Side-chain substitutions in a nanobody directed at a Citricoccus HtaA domain

The site on this HtaA domain-containing protein from Citricoccus poses a problem of mixed chemistry. A helix presents arginines beside aromatic rings, while nearby loops offer histidines, methionine and leucine. A binder must cover nonpolar surface while accommodating charged and hydrogen-bonding groups.

Target sequence: MTTTQIGLLWGVHARFRGYLERLEDGRIEVSDGALIDPDQRIFFPAMAEEPGCFAGAVHFTGHHGMLALTLARPQLMDGLLTVEDPFPDSVPGARLDVVVVRETDGTTTLTEAGADLFLGTYAPGMSFDPVTVTCGGNG

Starting nanobody: EVKLVESGGGLVQPGGSLRLSCAASGSTDIFAIMGWYRQTPGKQRDLVADIFRNGRAYYGDSVKGRFTISRDNTKNTVYLQMNSLKPEDTAVYYCYGVDSDFNEYWGQGTQVTVSS

The predicted pose of the binder on its target:
């Protein structure tokens, strides 16, 4: 993680990451400018001149291909964190709501659409890891 | 306290069938993943099959087409229907579960013996 870069810092779900790390074939990989910090959180760099939009992707894979999930180009707007819709039948530019974000403290809860993204392993309304916008001034 | 309790093991002739059951007690959460591993003496545990809360299932190559995994989320219970059993299927079968916080749980095992 670069020390001066503004971005979104999100661990997604700590126990989910831990489970993947214990799987023989589990992998957590980043692309498109995203980084994993020493605490295993994902840093998504801010996109220039696009407030609330972030670059990068994280890819979670394992369990013989049954777990395959991508969170790409998150956007944080009006207390909602969205990603590019990763489903094969989505139209270009479609977004998927992942978590509702409480703006006062960054705590998150899974939406119904986000539950589909996690293949039914989580219920809507469950707490996920908090989000943080790392630094800088107003978006 | 969360416990996984297996049942349904036993002795069966080659070509026969058995149905294993495993119920999770002590938890109100529906498990994210439930499944079965097996272990033969002197070997490591092998994944037999597992099934996600939404019904997606994976099978080990040696049992694919012969075994069927299913679950009843209202009872937090997983089933393994084992058909066309072979002597090579002889093992202790362990129930395995992962809750919605990805804590892992194991049953104590049930013996399946396939012998003429």
């Amino acid at each position: 993680m670069t020390t001066t870069q503004i971005g979104l810092l999100w661990g997604v779900h700590a126990r989910f990451r831990g489970y993947l790390e214990r799987l023989e074939d589990g992998r957590i990989e980043v692309s498109d400018g995203a980084l994993i910090d020493p605490d295993q959180r994902i840093f998504f760099p801010a996109m220039a001149e696009e407030p609330g939009c972030f670059a990068g992707a994280v890819h979670f894979t394992g369990h013989h291909g049954m777990l395959a999930l991508t969170l790409a180009r998150p956007q944080l707007m009006d207390g909602l964190l969205t990603v590019e819709d990763p489903f094969p039948d989505s139209v270009p530019g479609a977004r998927l709501d992942v978590v509702v974000v409480r703006e006062t403290d960054g705590t998150t809860t899974l939406t119904e659409a986000g539950a589909d993204l996690f293949l039914g392993t989580y219920a809507p309304g469950m707490s996920f890891d908090p989000v943080t916008v790392t630094c800088g001034g107003n978006g | 306290e969360v416990k996984l309790v297996e049942s349904g093991g036993g002795l069966v002739q080659p070509g026969g069938s058995l149905r294993l059951s495993c119920a999770a007690s002590g938890s109100t959460d529906i498990f994210a993943i439930m499944g079965w591993y097996r272990q033969t003496p002197g070997k490591q545990r092998d994944l037999v099959a597992d099934i996600f809360r939404n019904g997606r299932a994976y099978y080990g190559d040696s049992v694919k087409g012969r075994f069927t995994i299913s679950r009843d989320n209202t009872k937090n219970t997983v089933y393994l229907q084992m058909n066309s059993l072979k002597p090579e299927d002889t093992a202790v079968y362990y129930c395995y579960g992962v809750d919605s916080d990805f804590n892992e749980y194991w049953g104590q095992g049930t013996q399946v013996t396939v012998s003429s």

All structures and effects described here are computed rather than measured. Numbering is sequential along each chain, not by an antibody scheme. Substitutions are always in the nanobody, and each mutant is built on and compared with the best design so far, called the working design.

1. Y58M replaces a CDR2 tyrosine that lies against target H64 and M66. The substitution is predicted to weaken binding and is not kept. The mutant has no reliable pose, but a flexible methionine may cover this loop less well than a flat ring does.

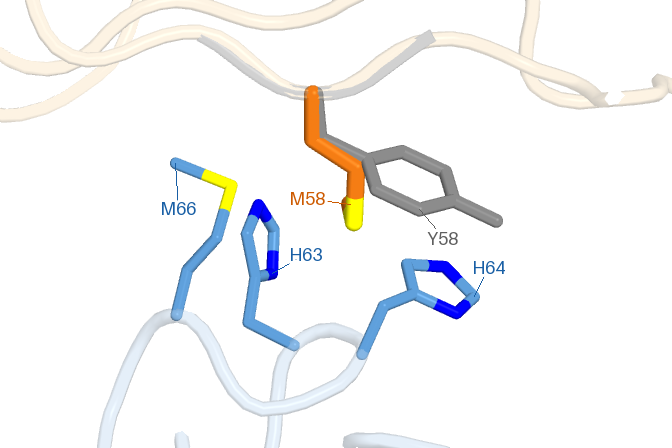
Y58M laid onto the working design's pose beside target H63, H64 and M66, with the old side chain gray, the new one orange and target residues blue. In every panel, a dashed line is a polar contact in that particular model; the text counts only contacts that most of the models share.

2. A32F/R56M/V98Y/N103S changes residues that touch target T121, M66, Y19 and R15, respectively. Predicted complex formation is about the same, so the starting nanobody remains the working design. Binder F32 meets target Y122, Y98 adds a hydrogen bond to target R22, and S103 keeps one to target R15. Binder M56 still rests on target M66 but loses arginine's hydrogen bond to its backbone. Gains and losses may cancel.

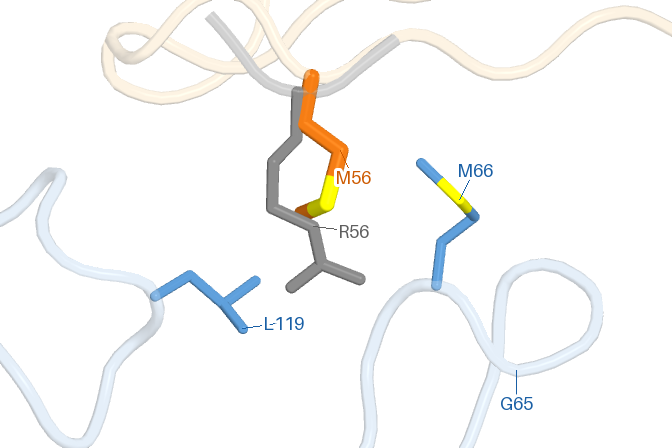
R56M near target G65, M66 and L119.

3. F102W enlarges the CDR3 ring that contacts target R15, F16, Y19 and Y122. It confers improved predicted binding and enters the working design. The tryptophan retains these partners and a backbone hydrogen bond to target R22, reaches target L67 and T121, and hydrogen-bonds to target Y122. Binder D101 also gains a salt bridge to target R15. The larger indole probably fills the space between helix and loops more completely.

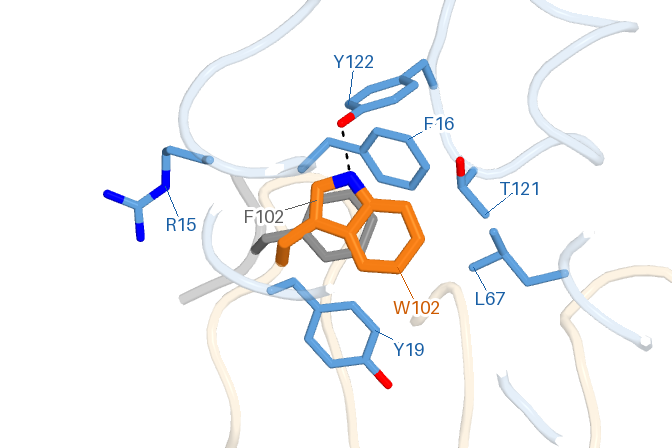
F102W among target R15, F16, Y19, L67, T121 and Y122.

4. I33L/F52Y/Y58F/E104Q makes conservative changes throughout the interface. Binder I33 touches target H63; F52 touches target H63, M66, L67 and L119; Y58 covers target H64 and M66; and E104 meets target Y19 and pairs with R22. The mutant is predicted to bind far less strongly and is discarded. It has no dependable pose. A new hydroxyl in the largely nonpolar surroundings of position 52 could be costly, but no substitution can be singled out.

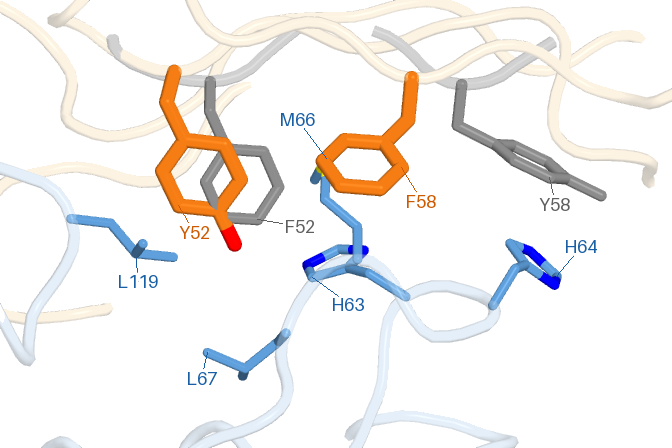
F52Y and Y58F beside target H63, H64, M66, L67 and L119.

5. A32L/M34F/A57T/N103E alters a CDR1 alanine resting on target T121, another alanine that grazes target M66, and two residues, M34 and N103, with no persistent contact in the working design. Predicted affinity is higher, and all four are carried forward. Binder L32 packs against target L119 and E103 forms a salt bridge with target R15, while F34 and T57 add no contacts. Binder W102 gains target L119 but loses T121 and its hydrogen bonds. Nonpolar packing and charge pairing are both plausible contributors, though neither is isolated.

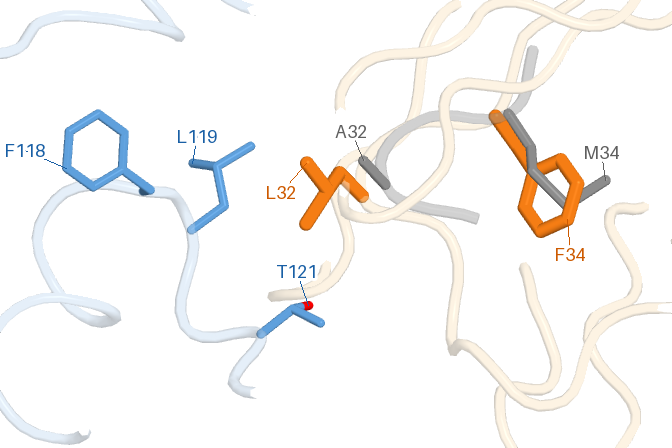
A32L and M34F with target F118, L119 and T121.

6. R53I replaces a CDR2 arginine that packs against and hydrogen-bonds to target T121. The resulting binder is predicted to grip the target more firmly and becomes the working design. Binder I53 rests on target L119, joining L32, F52 and W102 around that leucine. Compact nonpolar packing apparently outweighs the loss of both the hydrogen bond and the salt bridge between binder D101 and target R15.

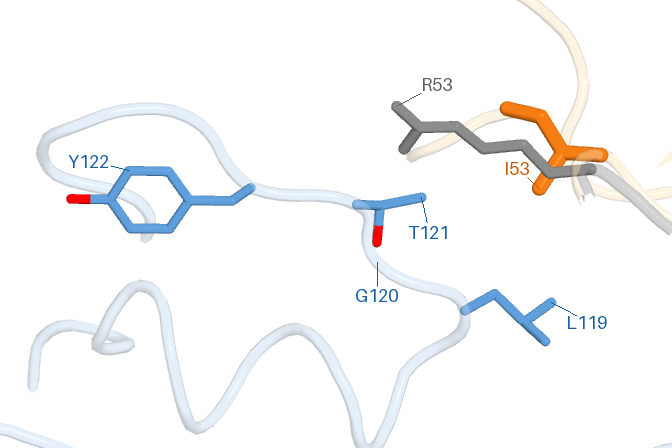
R53I beside target L119, G120, T121 and Y122.

7. W102M removes the indole that spans target R15, F16, Y19, L67 and L119. It greatly weakens predicted binding, and tryptophan stays. No credible pose emerges. Methionine is hydrophobic too, so the position probably needs the breadth and rigidity of a ring as well.

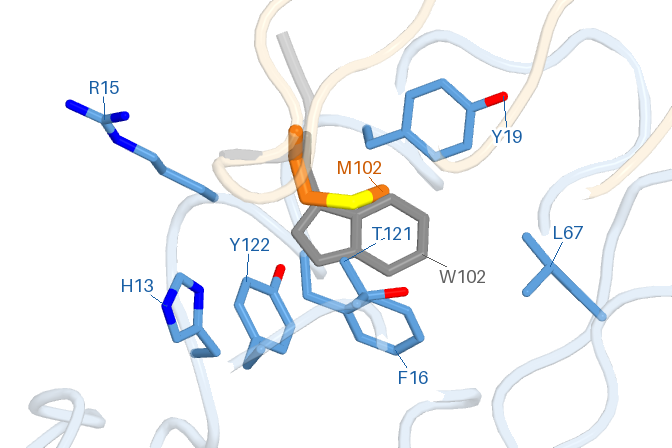
W102M among target H13, R15, F16, Y19, L67, T121 and Y122.

8. F52S/Y58E/Y96S/V98H replaces the two CDR2 rings on target H63 through L67, a tyrosine that brushes target Y19 and H63, and a valine on target Y19. The computed consequence is a large loss of binding, and the mutant is dropped. Its placement is uncertain. Exchanging so much nonpolar surface for polar groups probably undermines packing, although the individual costs are unknown.

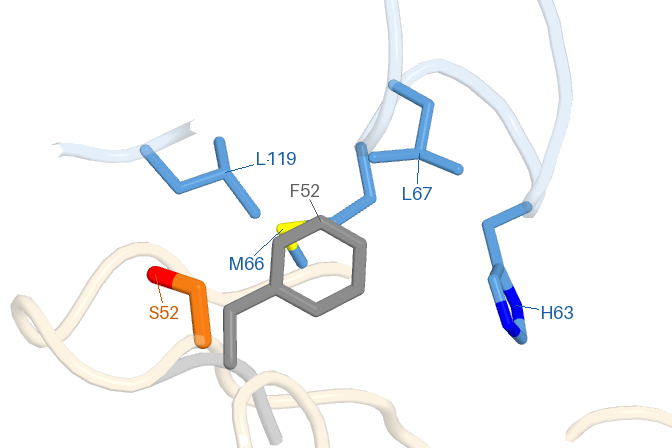
F52S facing target H63, M66, L67 and L119.

9. D50W/Y58N/D101E/E104R changes the Y58 ring on target H64 and M66, along with three acids: binder D50 hydrogen-bonds to target H63, D101 touches target R15, and E104 pairs with target R22. The set confers sharply diminished predicted binding and is rejected. With no trustworthy pose, the possible causes include crowding at position 50, loss of the ring at 58, and repulsion between binder R104 and target R22.

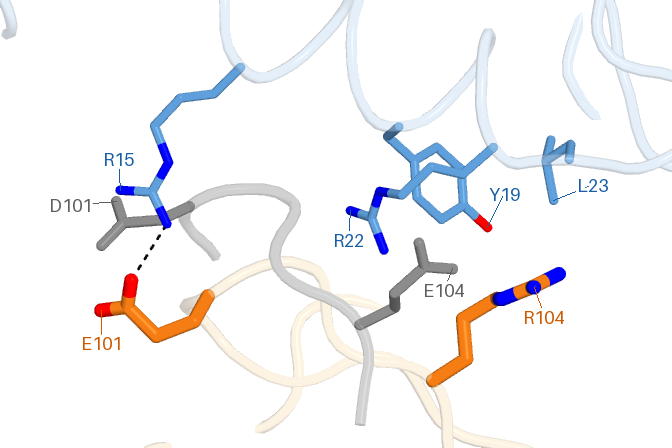
E104R and D101E near target R15, Y19, R22 and L23.

10. T57L changes a CDR2 threonine that only skims target M66. The mutant is expected to bind less strongly, so threonine is retained. Leucine makes the same marginal contact, which leaves the loss unexplained. Threonine's β-branching may better suit the nanobody's local backbone.

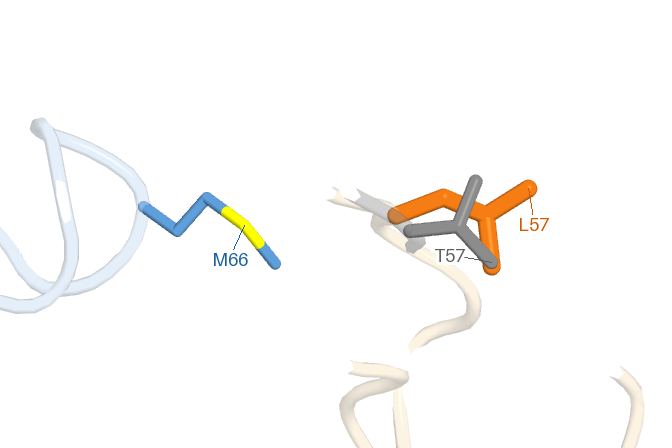
T57L beside target M66.

11. F34M/T57A/W102F/E103Y restores three starting residues and replaces the glutamate paired with target R15. Binder F34 and T57 have little or no target contact, whereas W102 bridges helix and loops. Predicted affinity is far lower, and the working design stands. Binder F102 keeps target R15, F16 and L119 but misses Y19 and L67, while Y103 packs against and hydrogen-bonds to target R15. The smaller ring at 102 is a likely contributor, given mutant 3, but the other substitutions may share the cost.

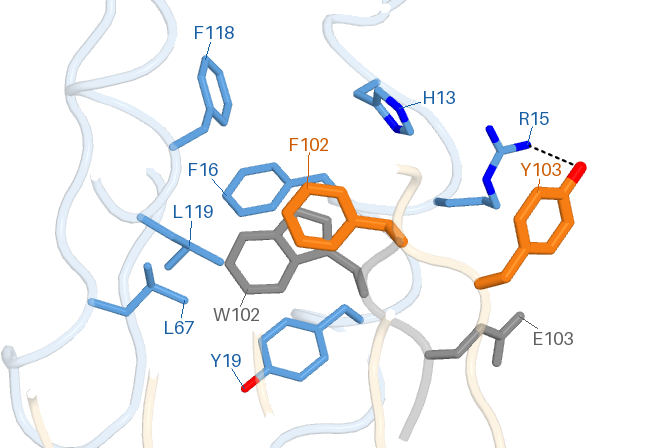
W102F and E103Y with target H13, R15, F16, Y19, L67, F118 and L119.

12. E104Q neutralizes the CDR3 glutamate that forms a salt bridge with target R22. This binder is predicted to grip about as firmly, and the substitution is not adopted. Glutamine makes only glancing contact with target Y19 and R22. The salt bridge therefore seems to add little, perhaps because water competes for both charges, and its loss alone is unlikely to explain mutant 4.

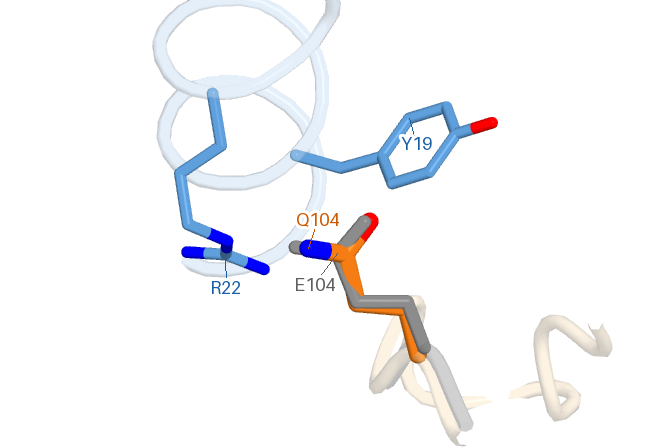
E104Q near target Y19 and R22.

13. I53L moves the branch point of a side chain resting on target L119. It weakens predicted binding, so isoleucine remains. Leucine scarcely reaches target L119 or T121. Because the two residues are isomers, shape appears to matter here in addition to hydrophobicity.

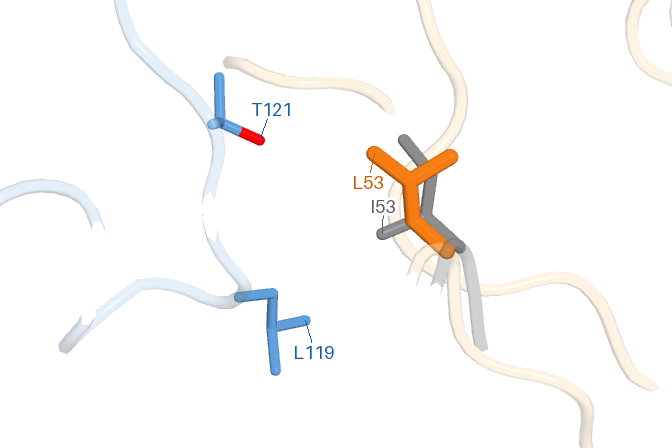
I53L beside target L119 and T121.

14. E103T puts a small neutral residue in place of the glutamate paired with target R15. Computed binding shows essentially no difference, and the working design keeps glutamate. Threonine hydrogen-bonds to the same arginine, suggesting that a polar partner can serve without a full charge.

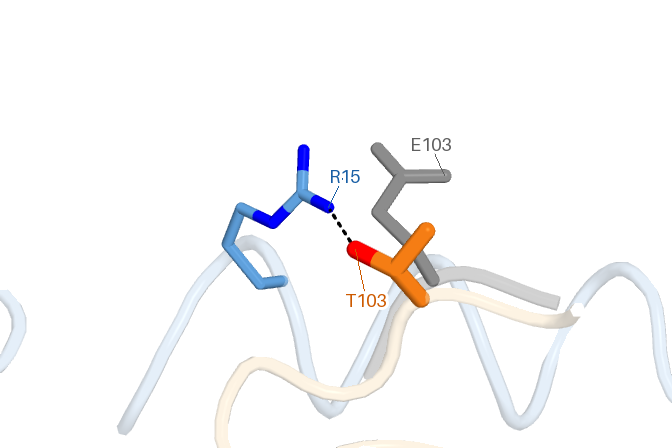
E103T facing target R15.

15. E103F exchanges that same salt-bridging glutamate for a nonpolar ring. It confers diminished predicted binding and is set aside. Phenylalanine lies against target R15 but cannot accept a conventional hydrogen bond. Taken with the threonine mutant, this suggests that the arginine is better met here by an oxygen than by packing alone.

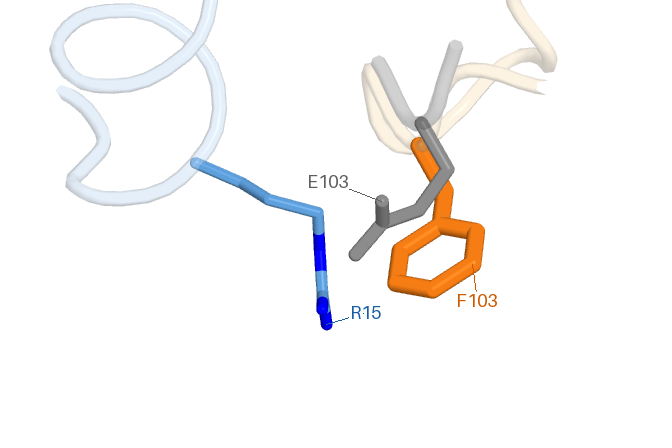
E103F facing target R15.

16. F52L shrinks the CDR2 side chain that contacts target H63, M66, L67 and L119. The mutant is predicted to bind about as strongly, and phenylalanine is retained. Leucine keeps only target M66, but binder I53 gains target T121 and W102 regains its hydrogen bond to target Y122. These adjustments may compensate for the lost packing.

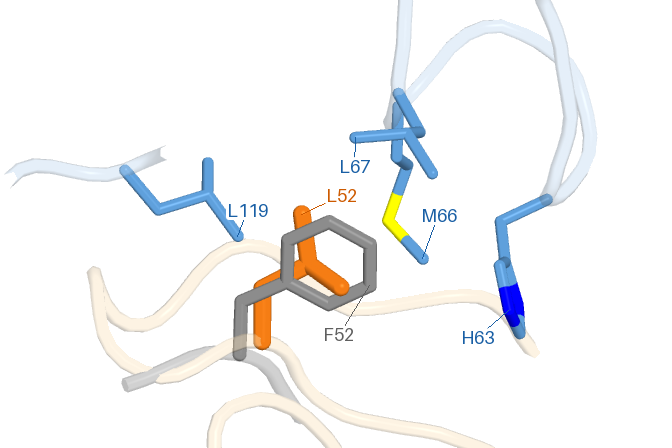
F52L facing target H63, M66, L67 and L119.

The best design overall is mutant 6, which carries A32L/M34F/R53I/A57T/F102W/N103E. It is predicted to bind far better than the starting nanobody, and its interface is modelled with confidence.

Final nanobody: EVKLVESGGGLVQPGGSLRLSCAASGSTDIFLIFGWYRQTPGKQRDLVADIFINGRTYYGDSVKGRFTISRDNTKNTVYLQMNSLKPEDTAVYYCYGVDSDWEEYWGQGTQVTVSS

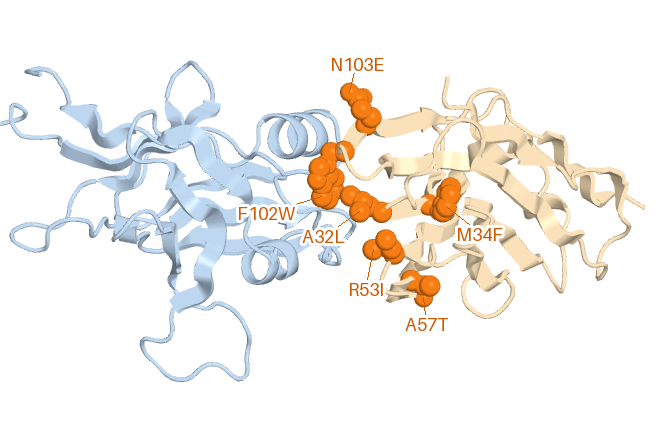
The whole final complex, with the target pale blue, the binder pale orange and side chains that differ from the start shown as orange spheres.

Against this target, the predictions favor a nonpolar center with polar partners around it. Binder position 102 does best with tryptophan, which spans target R15, F16, Y19, L67 and L119. Position 53 prefers isoleucine to arginine or leucine against target L119, which binder L32 also covers. Position 52 accepts phenylalanine or leucine. Tyrosine is the safest choice at 58, over target H64 and M66: every mutant replacing it fares worse, although only methionine is tested alone.

Among the polar positions, the predictions favor glutamate or threonine at binder 103, facing target R15, and allow glutamate or glutamine at 104, near target R22. Binder D50 and R56 supply hydrogen bonds to target H63 and the M66 backbone, though their separate value is untested. The choices to avoid are methionine or phenylalanine at 102, methionine at 58, phenylalanine at 103, leucine at 53 or 57, and replacing several packing residues with polar ones at once.